The target was an ATP-dependent zinc protease domain-containing protein: MFKKKTAGLVEPITLINGKNQITVLGKFDTGAQRTSIDKTLFEKLKLKSIGEVEVKNIHGTSKRPLAELVLIIKGKRLAARVNVADRSLRKFKVLIGRSTIFNNFIVDITKSHNSPLVGDLNESLRNWGKR

The starting antibody Fv, its heavy (H:) and light (L:) chains each numbered sequentially, was: VH: QVQLVQSGAEVKKPGASVKVSCKAFGYTFTDFSIHWVRQAPGQGLEWVGWIFPIDGFANYAQKFQGRVTMTRDTSISTAYMELSRLRSDDTAVYYCARPSEGVPGFAIWGQGTMVTVSS VL: DIQMTQSPSSVSASVGDRVTIACRASESVDDDLNWYQQRPGKAPQLLIYAASNLLSGVPSRFSGSGSGTDFTLTINSLQPEDFATYYCQQSFAIPYTFGGGTKLEIK

Every structure and binding outcome here was predicted from a model of the interface, not measured.

## Mutant 1

Glutamate in place of H:Asp55, with asparagine in place of L:Asp31, was predicted to strengthen binding, and this mutant became the current lead. The longer H:Glu55 traded a salt bridge to target Arg77 for a hydrogen bond to the target's Gly18 backbone and contact with its Val70. L:Asn31 held target Arg34 by a hydrogen bond instead of a salt bridge.

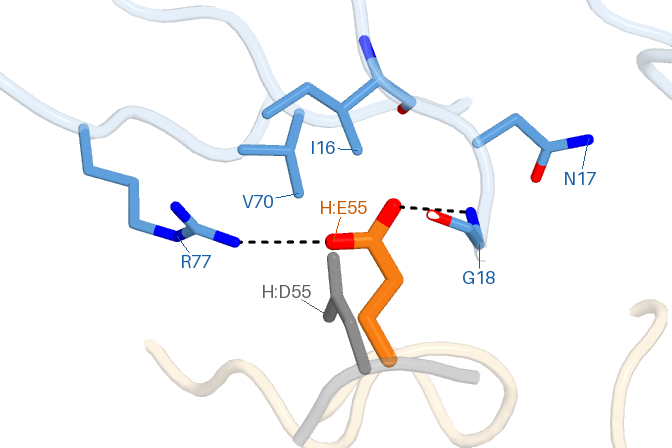
Glutamate (orange) in place of H:Asp55 (gray), with target Gly18, Val70 and Arg77 in blue. In every panel, a dashed line is a polar contact in that particular model; the discussion ignores those that don't recur across predictions.

## Mutant 2

Leucine in place of L:Phe92 and threonine in place of L:Tyr96 made a far poorer predicted binder. In CDR-L3, the phenylalanine had rested against target Gln33, Arg98 and Ser99, while the tyrosine grazed target Arg81. The mutant could not be placed reliably, perhaps because smaller side chains left the rings' space unfilled.

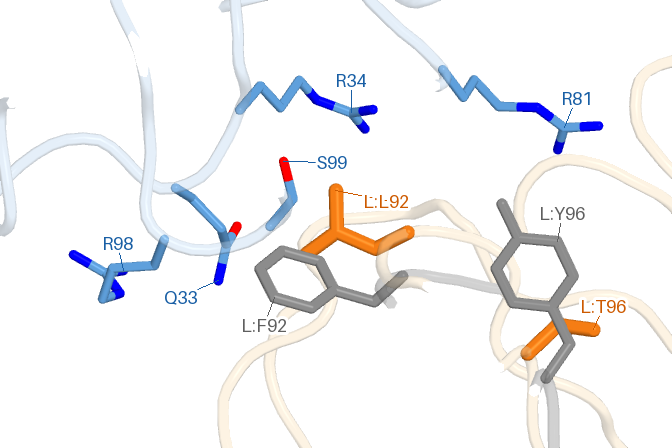
Leucine and threonine in place of L:Phe92 and L:Tyr96, with target Gln33, Arg81 and Arg98.

## Mutant 3

With alanine in place of H:Pro104 and tyrosine in place of L:Phe92, predicted affinity was lower. The backbone hydrogen bond at H:104 switched from target Arg81 to target Ile50. The tyrosine bonded to the target's Gln33 backbone but lost its Arg98, as did L:Ser28. The new bonds apparently did not repay the losses.

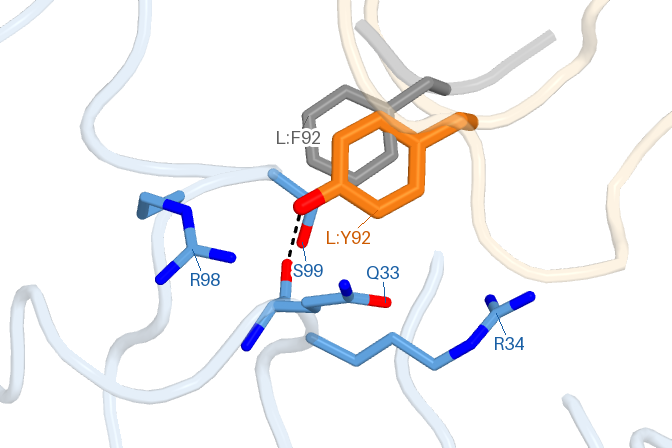
Tyrosine in place of L:Phe92, with target Gln33, Arg98 and Ser99.

## Mutant 4

Alanine in place of H:Pro104 and tyrosine in place of L:Phe92 returned, joined by lysine in place of L:Asp30 and glutamine in place of L:Asn31. Together they were predicted to weaken binding greatly, and no dependable pose emerged. Both CDR-L1 residues had engaged target Arg34, which a lysine would probably repel.

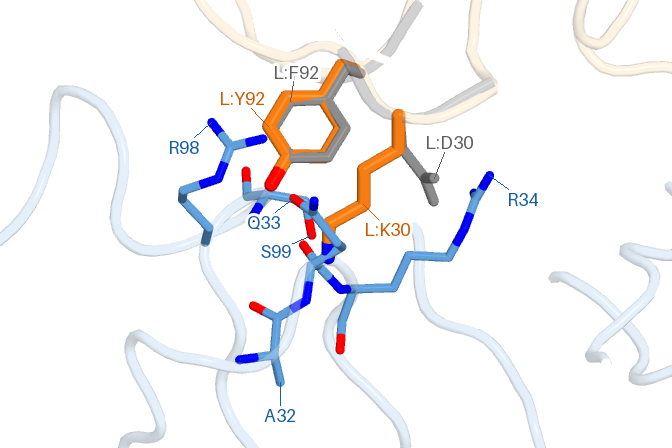
Tyrosine and lysine in place of L:Phe92 and L:Asp30, overlaid on the earlier pose, with target Gln33 and Arg34.

## Mutant 5

Glutamate in place of H:Gly102 was predicted to stabilize the complex and joined the current lead. The glycine's backbone had bonded to that of target Ile50; now neighboring H:Glu101 paired with the backbone of target Gly51. The new glutamate only brushed target Gly51 and Glu52, so the gain may have come from CDR-H3 settling differently along this strand.

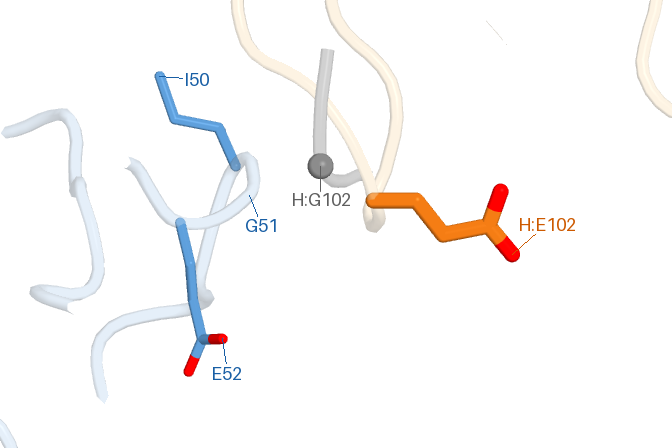
Glutamate in place of H:Gly102, with target Ile50, Gly51 and Glu52.

## Mutant 6

This mutant carried glycine in place of H:Pro99, leucine in place of H:Pro104, serine in place of H:Gly105 and lysine in place of L:Asp30. Predicted affinity was far lower, and the pose uncertain. The prolines had lain against target Ile50 and Leu66, and the aspartate had paired with target Arg34. A loosened CDR-H3, charge repulsion or both could have been responsible.

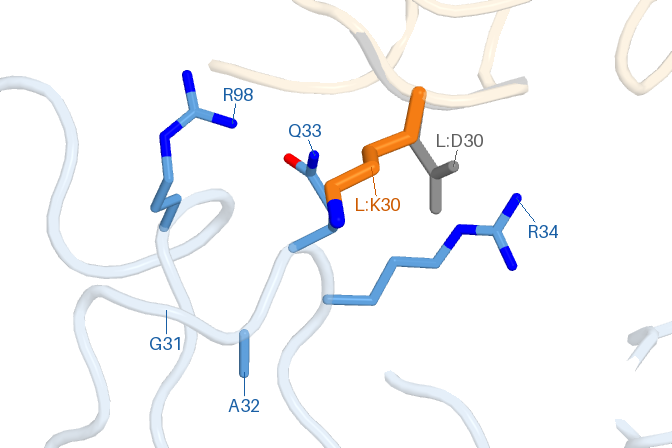
Lysine in place of L:Asp30, overlaid on the earlier pose, with target Gln33 and Arg34.

## Mutant 7

Arginine in place of L:Ile94 and phenylalanine in place of L:Tyr96 were predicted to destabilize the complex severely. The isoleucine's backbone had bonded to target Asn103, and the tyrosine had just reached target Arg81. Without a trustworthy new pose, the contacts offered no explanation.

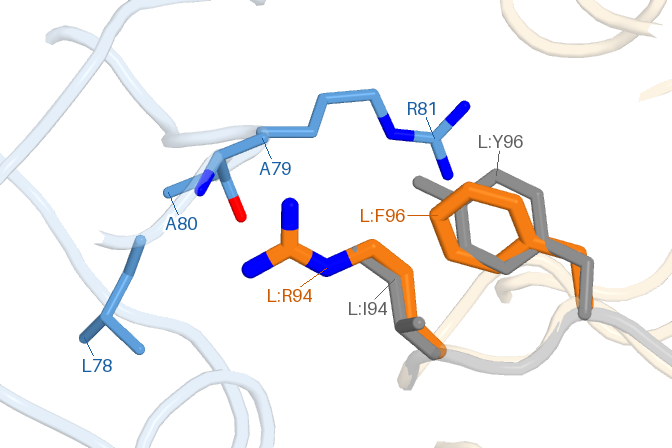
Arginine and phenylalanine in place of L:Ile94 and L:Tyr96, overlaid on the earlier pose, with target Ala79 and Arg81.

## Mutant 8

Isoleucine in place of H:Phe52, asparagine in place of H:Ile54, valine in place of H:Pro104 and tryptophan in place of L:Phe92 gave a much poorer predicted binder. On the target, the asparagine bonded to Asn17, the valine kept Leu66, and the tryptophan added Phe102. However, H:Ile52 lost target Glu68 and Val70, making the missing ring a plausible but unproven cause.

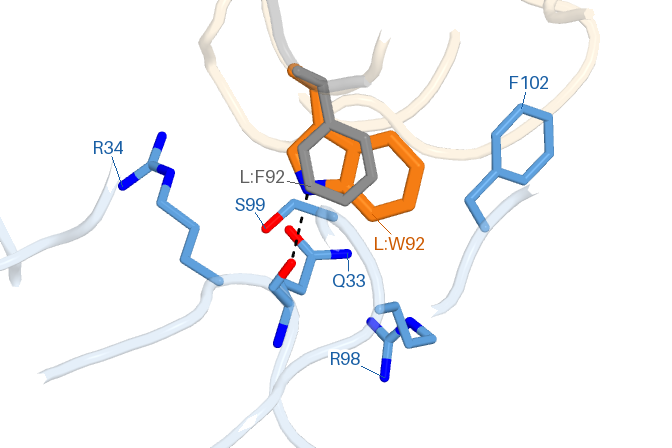
Tryptophan in place of L:Phe92, with target Gln33, Arg98 and Phe102.

## Mutant 9

With proline in place of L:Ala93, the antibody was predicted to bind much more weakly. Both residues touched target Phe102, so contacts did not explain the drop. Proline's restricted backbone may have strained CDR-L3.

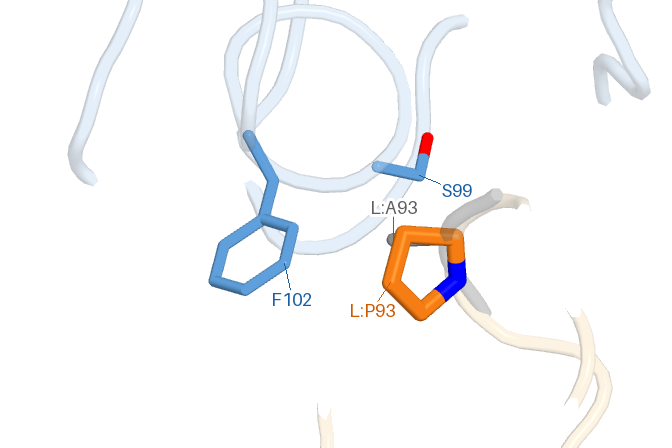
Proline in place of L:Ala93, with target Ser99 and Phe102.

## Mutant 10

Aspartate in place of L:Asn31, restoring the starting residue, was predicted to weaken binding sharply. The asparagine had hydrogen-bonded to target Arg34. Although aspartate had originally formed a salt bridge there, this mutant had no reliable pose. Between L:Asp30 and L:Asp32, a neutral amide may have avoided crowding negative charges.

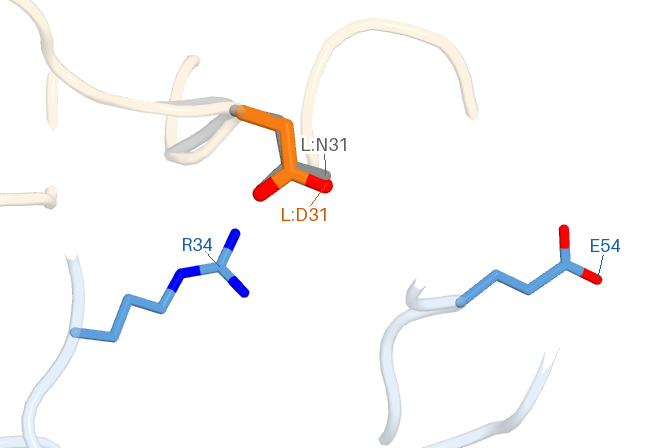
Aspartate in place of L:Asn31, overlaid on the earlier pose, with target Arg34 and Glu54.

## Mutant 11

Aspartate in place of H:Glu101 and phenylalanine in place of L:Asp32 left predicted affinity far lower and the pose unresolved. H:Glu101 had bonded to target Gly51 through its backbone, which aspartate could in principle also do. Phenylalanine could not preserve the salt bridge to target Arg34, making it the likelier cause.

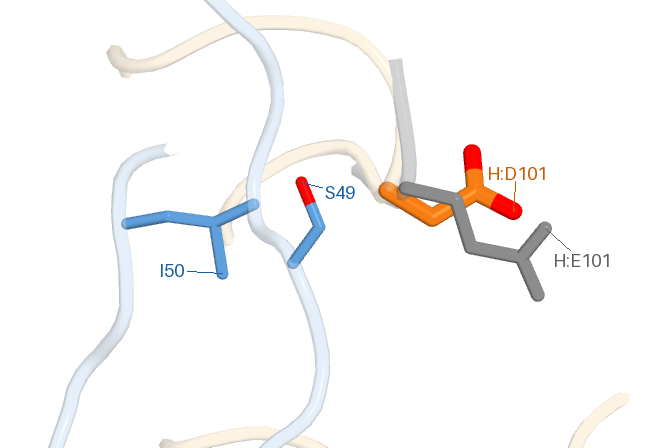
Aspartate in place of H:Glu101, overlaid on the earlier pose, with target Ser49 and Ile50.

## Mutant 12

Tryptophan in place of H:Asp31 and phenylalanine in place of H:Pro99 were predicted to destabilize the complex greatly. The old residues had sat against target Lys48 and Ile50, respectively. No convincing pose remained, possibly because the added bulk crowded that stretch of the target.

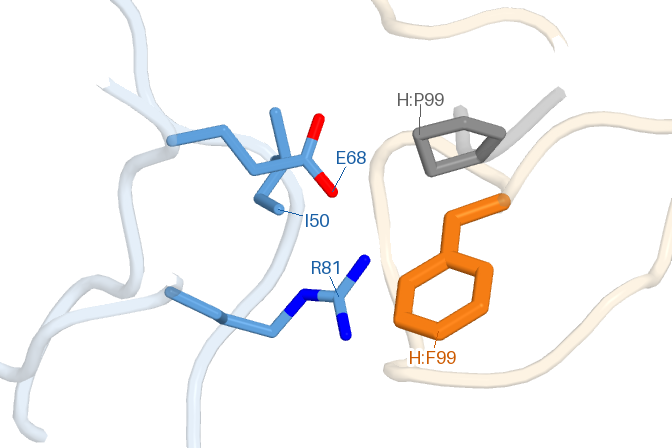
Phenylalanine in place of H:Pro99, with target Ile50, Glu68 and Arg81.

## Mutant 13

Glycine in place of H:His35 produced a far poorer predicted binder. The histidine had only skimmed target Glu68, and glycine made no lasting contact, while H:Glu55 picked up target Ile16. Such small changes suggested that the histidine mattered mainly by supporting nearby loops.

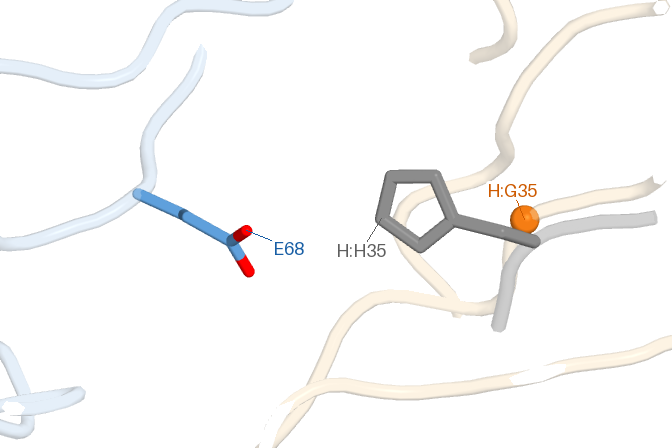
Glycine in place of H:His35, with target Glu68.

## Mutant 14

Glutamine in place of H:Val103 was predicted to weaken binding severely. The valine had lightly touched target Ile50 and Gly51, and the mutant's placement was uncertain. Those contacts explained little, though a compact, branched side chain may have helped shape CDR-H3.

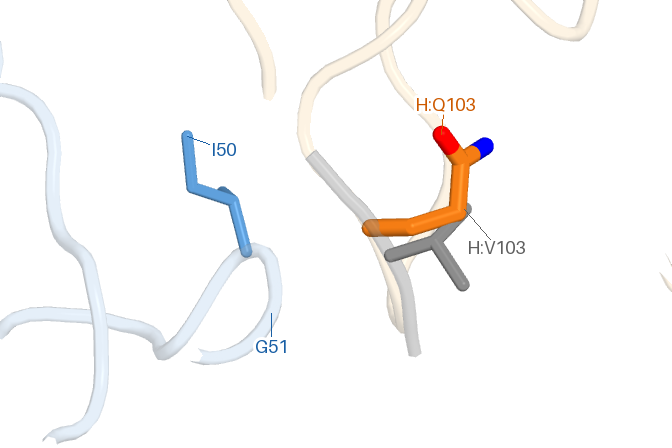
Glutamine in place of H:Val103, with target Ile50 and Gly51.

## Mutant 15

With arginine in place of H:Ser33 and glutamate in place of L:Asp32, predicted affinity was much lower. The serine had hydrogen-bonded to target Glu68, and the aspartate had paired with target Arg34. Both new charges suited those partners, yet no credible pose emerged, suggesting that at least one side chain was too long.

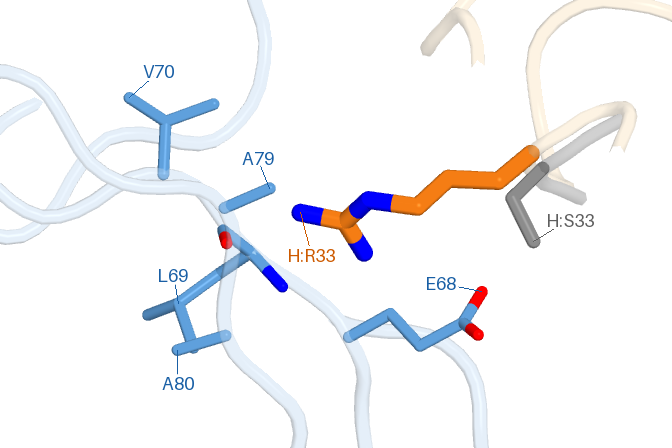
Arginine in place of H:Ser33, overlaid on the earlier pose, with target Glu68, Val70 and Ala79.

## Mutant 16

Given tryptophan in place of H:Asp31 and phenylalanine in place of L:Ile94, the antibody was predicted to bind more weakly. The tryptophan still met target Lys48, but without a complementary charge. L:Phe94 reached target Ala79 and Ala80 while losing the backbone bond to target Asn103. Either loss could have outweighed the added contact.

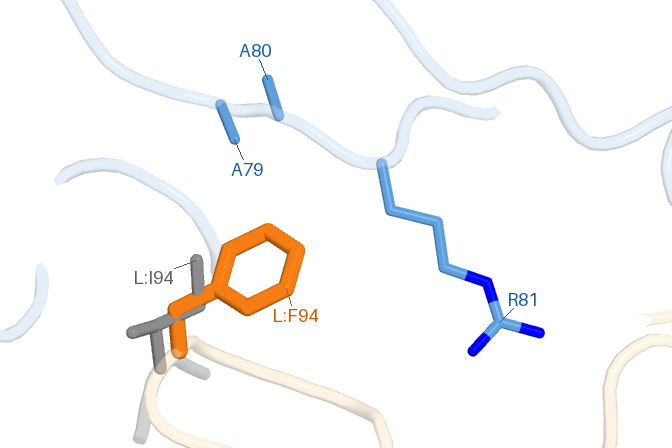
Phenylalanine in place of L:Ile94, with target Ala79, Ala80 and Arg81.

## Mutant 17

Lysine in place of L:Asn53 and histidine in place of L:Leu55 accompanied arginine in place of L:Ile94 and phenylalanine in place of L:Tyr96. This mutant was predicted to bind more tightly and became the current lead.

L:Lys53 gave CDR-L2 a new salt bridge to target Glu54, whereas L:55 still had no steady partner. L:Arg94 bonded to target Asn104, replacing the backbone bond to target Asn103. L:Phe96 still grazed target Arg81, which H:Trp50 now contacted. Because the CDR-L3 pair alone had fared badly in mutant 7, the CDR-L2 edits evidently made the difference, most plausibly through the salt bridge.

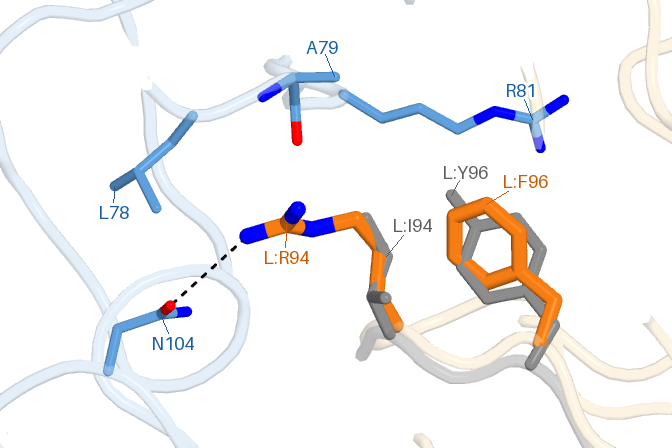
Arginine and phenylalanine in place of L:Ile94 and L:Tyr96, with target Arg81 and Asn104.

## The design and its target

Mutant 17, which also carried the edits of mutants 1 and 5, was the best overall. It was a far better predicted binder than the starting antibody, with an interface modeled at moderate confidence.

Its sequence was: VH: QVQLVQSGAEVKKPGASVKVSCKAFGYTFTDFSIHWVRQAPGQGLEWVGWIFPIEGFANYAQKFQGRVTMTRDTSISTAYMELSRLRSDDTAVYYCARPSEEVPGFAIWGQGTMVTVSS VL: DIQMTQSPSSVSASVGDRVTIACRASESVDNDLNWYQQRPGKAPQLLIYAASKLHSGVPSRFSGSGSGTDFTLTINSLQPEDFATYYCQQSFARPFTFGGGTKLEIK

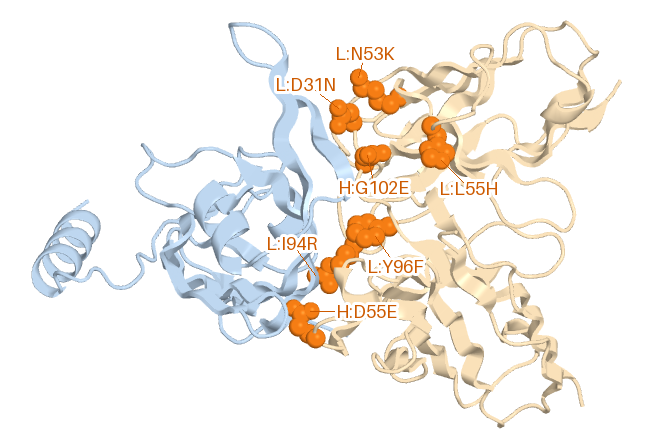
The final complex, with the target pale blue, the binder pale orange and the changed side chains as orange spheres.

On the heavy chain, the predictions favored aromatic rings at H:50, H:52 and H:57, covering the target strands around Val70 and Ala79. Small or polar neighbors supplied hydrogen bonds: H:Ser33 to target Glu68, H:Glu55 to target Gly18 and H:Asn59 to target Ala79. CDR-H3 did best with glutamate at H:102, both prolines retained and a backbone bond to target Gly51.

On the light chain, they favored short acids at L:30 and L:32 flanking a neutral asparagine, all engaging target Arg34. They also preferred L:Phe92 and L:Ala93 against target Arg98, Ser99 and Phe102, and the combination that put a lysine opposite target Glu54. Arginine at L:94 was favored only alongside the CDR-L2 edits.

The predictions argued most directly against proline at L:93, aspartate at L:31, glycine at H:35 and glutamine at H:103. Combined edits also cast doubt on positive charge at L:30 and bulk at H:33 or H:99. Even residues with little target contact could be costly to replace.